Scientist: What kind of surface does this nanobody cover on its target, a putative bacterial gamma-glutamylcyclotransferase? Residues are numbered sequentially along each chain, without an antibody numbering scheme.

Target: MERLFVYGTLAPGRSNHYVLEDISGNWEAATLTAYMLDEGWGLEQGFPGIVPSDEGKEVRGSVFSSDHLSEYWSMIDEFEGSDYQRVLVQVRIESDEVIEAYVYALAT

Starting binder: QLQLVESGGGLVQAGGSLRLSCTASGSANIMGWFRQGPGKEREFVAVILVRTGRTNYVDSVKGRFTISRDNAKNTLYLQMNSLKSEDTAVYYCAAIRLIEGRYYWYWGKGTRVTVSS

Colleague: It covers a patch of strands and neighbouring loops, where hydrophobic side chains lie among charged ones. All the structures and binding changes here come from computation, and no measurement confirms them.

Scientist: In the first trial, what does Leu49Asn/Asn56Tyr in the binder do to complex formation?

Colleague: Complex formation is predicted to be favoured. Both old side chains rest on target Trp41, and Asn56 hydrogen-bonds to the target backbone at Leu37 and Glu39. Afterwards, binder Asn49 bonds to the backbone of target Ala107, and Tyr56 lies against target Leu106. Elsewhere some packing is lost, but binder Arg42 gains a salt bridge to target Glu55, and binder Gly101 a backbone hydrogen bond to target Leu88. The binder seems to settle differently, so the gain may be spread widely. This variant becomes the current lead.

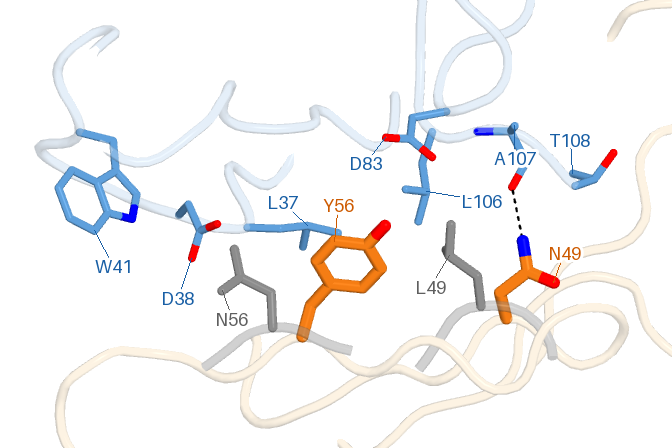
Leu49Asn/Asn56Tyr near target Leu37, Trp41, Leu106 and Ala107, with old side chains gray, new ones orange and target residues blue. Each close-up shows one of several predicted models, with close polar atoms joined by dashes; the text goes by what most predictions agree on, which may be fewer bonds.

Scientist: Relative to that lead, is Gly101Arg/Tyr103Phe tighter or looser?

Colleague: Tighter, by prediction, so both substitutions join the current lead. They sit in the binder's CDR3, its third binding loop. Arg101 keeps the backbone bond and adds packing against target Leu88 and Tyr102, though it approaches the like charge of target Arg86. Phe103 gives up tyrosine's hydrogen bond to the target Leu106 backbone, keeps target Val51, Pro52, Val87 and Ala105, and reaches Thr108. Extra packing plausibly outweighs the costs, but neither substitution can take sole credit.

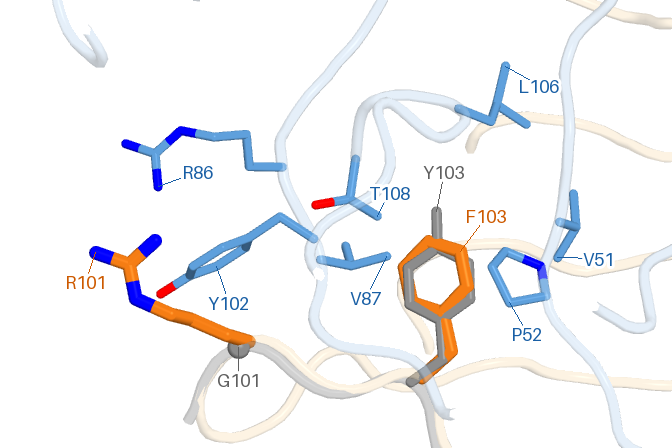
Gly101Arg/Tyr103Phe with target Val51, Pro52, Arg86, Val87 and Tyr102.

Scientist: Is Arg54Leu/Arg102Ser good or bad news for binding?

Colleague: Bad news: predicted binding suffers greatly, and the current lead stays. In the lead, binder Arg54 forms a salt bridge with target Asp83, while binder Arg102 pairs with target Glu100 and leans on Leu88. The variant cannot be placed reliably on the target, but neutral side chains cannot supply either charge pair, which may explain the drop.

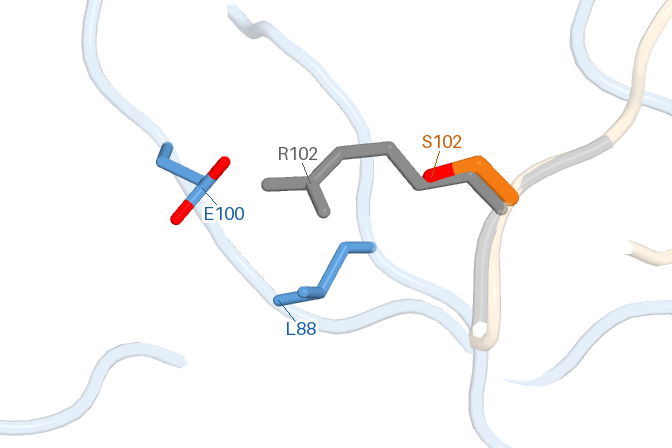
Arg102Ser beside target Leu88 and Glu100.

Scientist: After Arg101Leu/Trp105Phe, does binding go up or down?

Colleague: It is predicted to go far down. Binder Leu101 holds on to target Leu88 but loses Tyr102. Binder Trp105, also in CDR3, nestles against target Tyr35, Val51 and Ser53 and hydrogen-bonds to the Pro52 backbone. Phenylalanine keeps those packing partners but, lacking the indole NH, loses the bond. Either loss could matter.

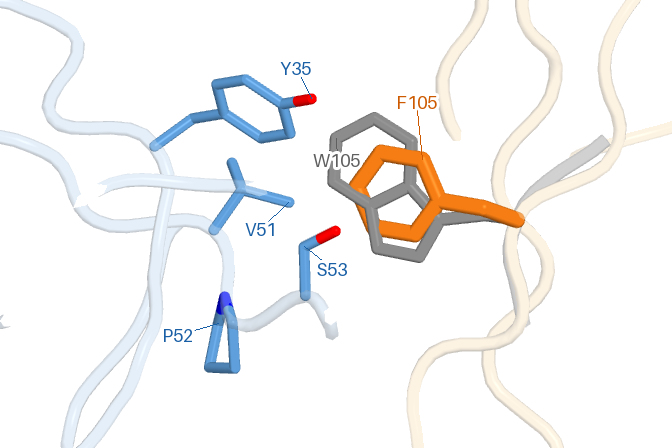
Trp105Phe among target Tyr35, Val51, Pro52 and Ser53.

Scientist: How does Phe103Leu/Trp105Leu change binding?

Colleague: It severely erodes predicted binding. Of their former partners, binder Leu103 keeps only target Val87, and binder Leu105 only target Tyr35. New contacts elsewhere, including binder Ile96 against target Val51, do not compensate. Leucine is hydrophobic, but apparently too small to cover what the rings cover.

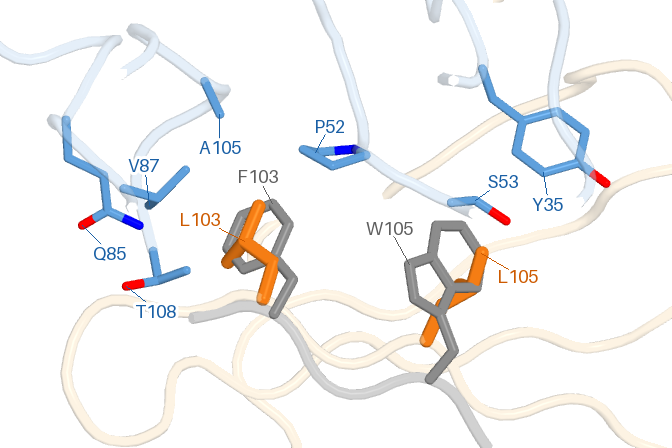
Phe103Leu/Trp105Leu with target Tyr35, Pro52, Val87 and Ala105.

Scientist: Is Asn29Ser/Trp105His likely to make the binder stickier?

Colleague: No, it is expected to be far less sticky. Asn29, in the binder's first binding loop, touches the target's terminal Thr108 in the lead. No dependable arrangement emerges for the variant. Histidine can donate a hydrogen bond, but its smaller, more polar ring may be a poor replacement for tryptophan against target Tyr35 and Val51.

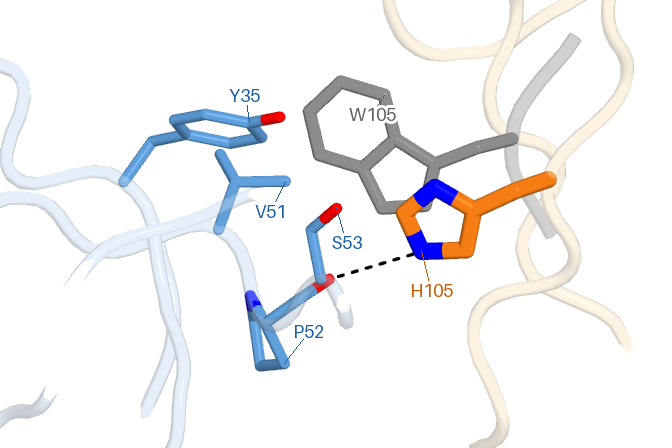
Trp105His among target Tyr35, Val51, Pro52 and Ser53.

Scientist: What is the forecast for complex formation with Tyr56Phe/Arg101Lys/Arg102Ala?

Colleague: It is predicted to be strongly disfavoured. In the lead, binder Tyr56 lies against target Leu37 and Leu106, and both arginines against target Leu88. The new contacts are too uncertain to describe. Arg102Ala is the least conservative substitution and removes the charge that pairs with target Glu100, so it is a suspect, though not an isolated one.

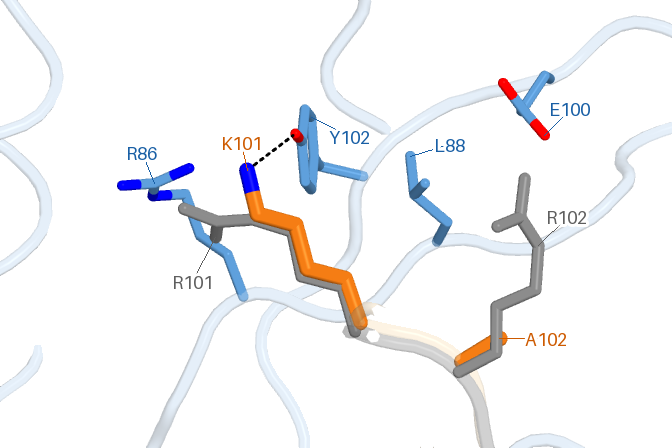
Arg101Lys/Arg102Ala near target Arg86, Leu88, Glu100 and Tyr102.

Scientist: Is Asn29Tyr/Val47Tyr a tighter or a looser binder than the current lead?

Colleague: Much looser, as modelled. Binder Asn29 meets target Thr108 in the lead, and Val47, on the binder's framework, meets target Leu37. Bulky rings might crowd these spots, but with no trustworthy structure for the variant, that is conjecture.

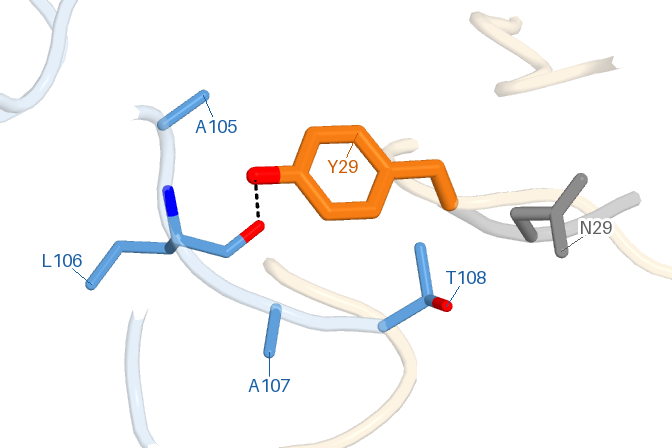
Asn29Tyr beside target Ala105, Leu106, Ala107 and Thr108.

Scientist: What sort of news is Tyr56Trp/Arg101Leu/Phe103Arg?

Colleague: Very bad news for predicted binding, and the variant has no clear placement. Arginine at binder position 103 would bring a charge onto the nonpolar patch of target Val51, Pro52 and Val87, which is probably costly. The larger ring at 56 and shorter side chain at 101 may contribute too.

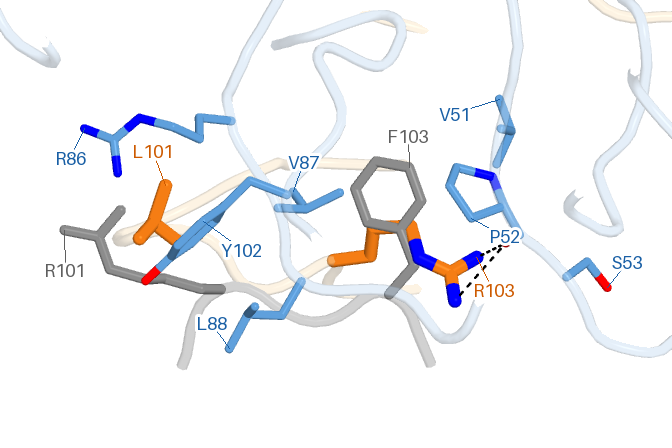
Arg101Leu/Phe103Arg with target Val51, Pro52, Val87, Leu88 and Tyr102.

Scientist: Which way does binding go after Arg51Lys/Leu98Ile/Trp105Phe?

Colleague: Sharply down, according to the prediction. Lys51, in the binder's second binding loop, still touches target Thr108 but loses arginine's hydrogen bond to its backbone. Binder Ile98 keeps target Thr108 and adds Gln85, while Phe105 again lacks the bond to target Pro52. The missing bonds are plausible causes, along with packing lost elsewhere on target Leu37 and Leu88.

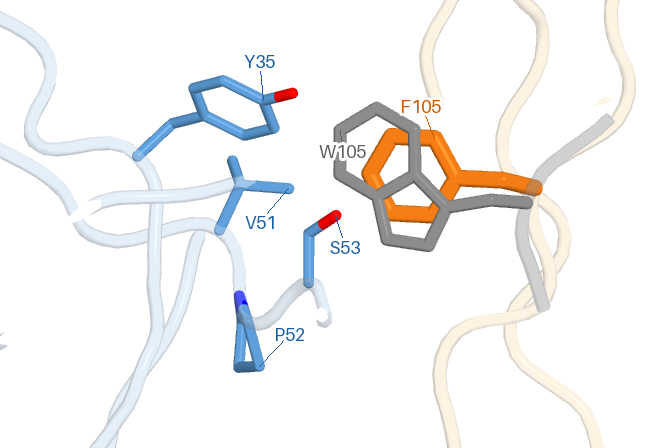
Trp105Phe beside target Tyr35, Val51, Pro52 and Ser53.

Scientist: Briefly, what does Arg54Lys/Trp105Phe do to binding?

Colleague: It erodes computed binding heavily. Binder Lys54 preserves the salt bridge to target Asp83, so the visible losses are the bond from position 105 to target Pro52 and the packing of binder Arg51 on target Thr108. This points more directly to a need for tryptophan, although lysine may still be an imperfect stand-in for arginine.

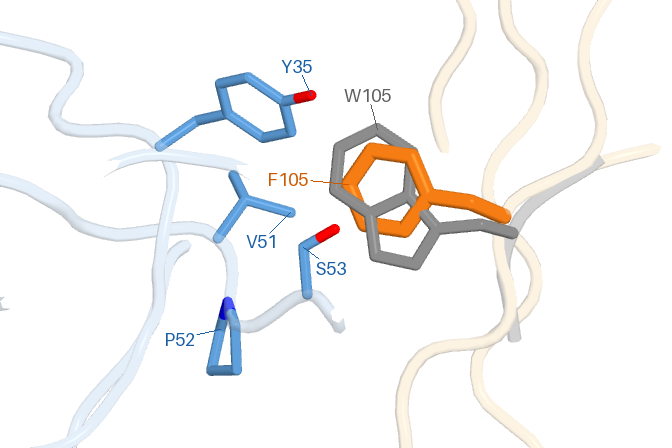
Trp105Phe with target Tyr35, Val51, Pro52 and Ser53.

Scientist: Would Asn29Gln/Arg101Phe/Phe103Tyr make the binder stickier?

Colleague: No, it is predicted to be less sticky. Binder Gln29 still touches target Thr108, and Phe101 lies against target Arg86, Leu88 and Tyr102 without the charge repulsion. Binder Tyr103 regains its bond to the target Leu106 backbone, but both it and Arg51 stop packing against target Thr108. These mixed changes do not clearly explain the decline.

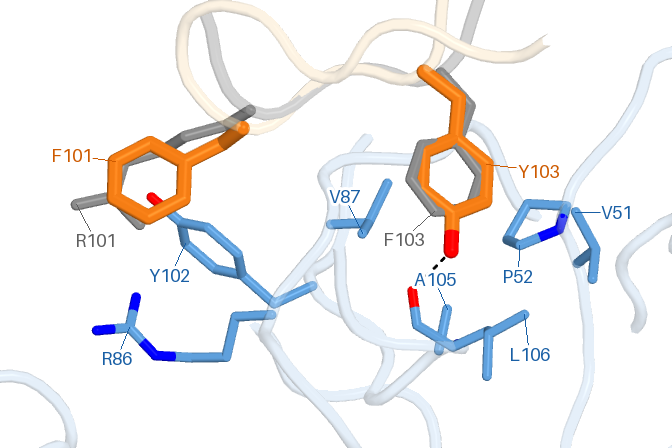
Arg101Phe/Phe103Tyr near target Arg86, Val87, Tyr102 and Leu106.

Scientist: How should Asn29Thr/Arg51Thr affect complex formation?

Colleague: It is predicted to be disfavoured. Binder Thr29 maintains the contact with target Thr108, whereas Thr51 makes no lasting contact with the target. Arginine's length is presumably what lets it pack against Thr108 and bond to its backbone.

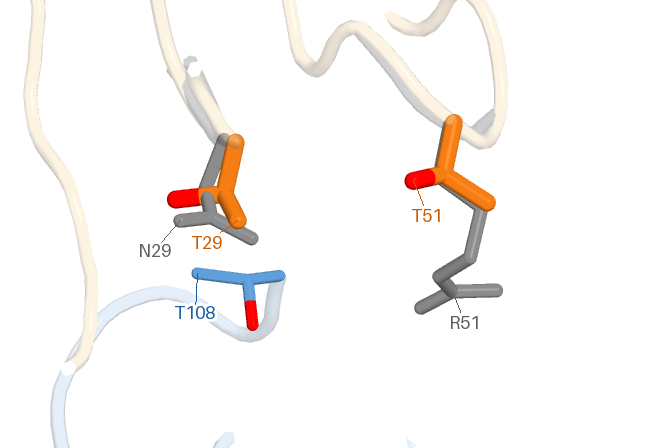
Asn29Thr/Arg51Thr beside target Thr108.

Scientist: Against the current lead, is Arg51Ser/Phe103Ile/Trp105Val tighter or looser?

Colleague: Far looser, by prediction, with no reliable bound arrangement. The variant gives up the arginine that reaches target Thr108 and both rings around target Val51. Smaller, branched side chains probably cannot fill the same space.

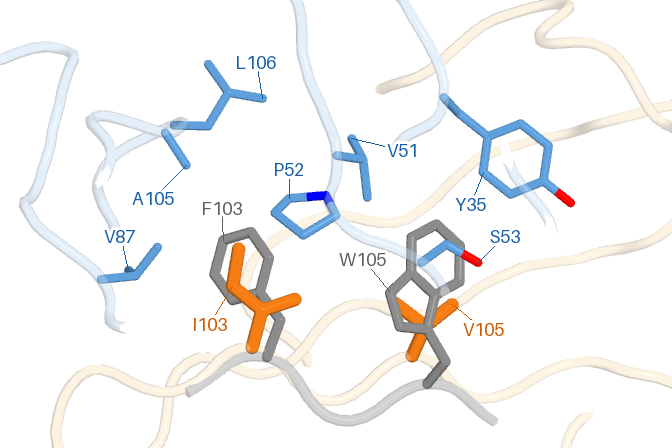
Phe103Ile/Trp105Val among target Tyr35, Val51, Pro52 and Val87.

Scientist: Is Asn29Phe/Ile30Glu/Phe103Leu good news or bad?

Colleague: Bad: binding is expected to suffer greatly. In the lead, binder Ile30 rests on target Leu106 and Thr108, where glutamate would put a charge against a partly nonpolar surface. The binder also gains bulk at 29 and loses its ring at 103. The variant's placement is uncertain, and these possible causes cannot be separated.

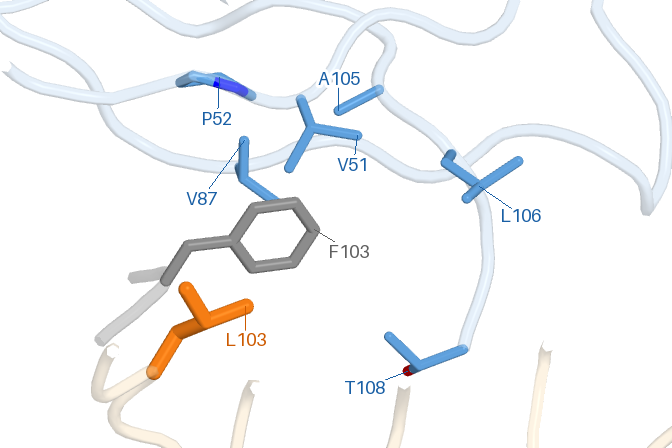
Phe103Leu, overlaid on the current lead's pose, with target Val51, Pro52, Val87 and Thr108.

Scientist: After Asn29Asp/Val47Arg/Tyr56Asn, does binding go up or down?

Colleague: Predicted binding goes up, and this variant becomes the current lead. Where valine only touches target Leu37, binder Arg47 packs against target Leu37 and Leu106, hydrogen-bonds to the Leu37 backbone and forms a salt bridge with Asp38. Binder position 56 returns to asparagine, trading tyrosine's packing for a hydrogen bond to that same Asp38. Binder Asp29 stays against target Thr108, while Asn49 loses its bond to target Ala107. Arginine's long stem and charged tip seem well matched to leucines beside an acid, though no variant tests it alone.

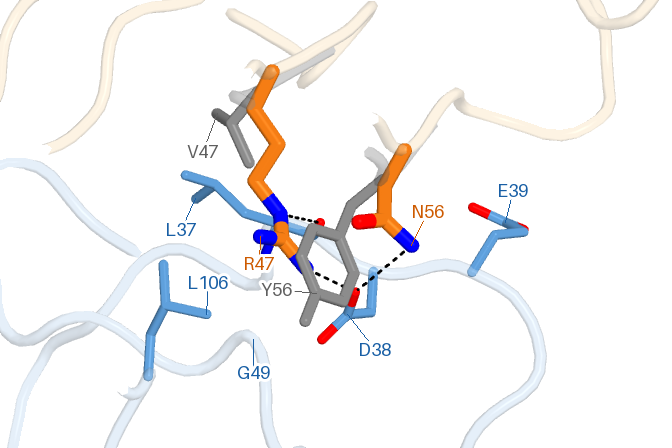
Val47Arg/Tyr56Asn with target Leu37, Asp38, Glu39 and Leu106.

Scientist: Which design ranks best overall?

Colleague: That last one, which is predicted to bind far better than the start and has a confidently modelled interface. Its net substitutions are Asn29Asp/Val47Arg/Leu49Asn/Gly101Arg/Tyr103Phe.

Final binder: QLQLVESGGGLVQAGGSLRLSCTASGSADIMGWFRQGPGKEREFVARINVRTGRTNYVDSVKGRFTISRDNAKNTLYLQMNSLKSEDTAVYYCAAIRLIERRFYWYWGKGTRVTVSS

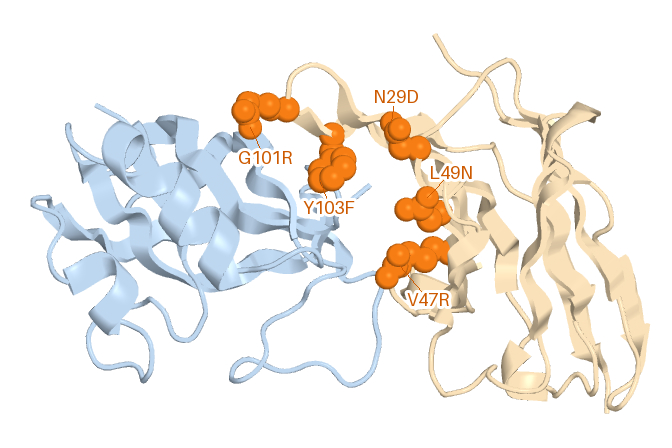
The whole final complex, with the target pale blue, the binder pale orange and side chains that differ from the start as orange spheres.

Scientist: So what does this target want from a binder?

Colleague: The predictions favour an aromatic core: binder Phe103 over target Val51, Pro52 and Val87, and binder Trp105 against target Tyr35 and Val51, bonded to the Pro52 backbone. Around it they favour long, positively charged side chains: binder Arg47 at target Leu37 and Asp38, Arg51 at target Thr108, Arg101 along target Leu88, and Arg102 at target Glu100. A small polar residue at binder position 56 appears to suit Arg47 as a neighbour.

They argue against shrinking either core ring, putting charge at binder positions 30 or 103, shortening Arg51, or removing the charge at 102. Because the substitutions come in groups, each preference is an inference. The most consistent is to keep Trp105, since every variant that replaces it is predicted to bind far worse.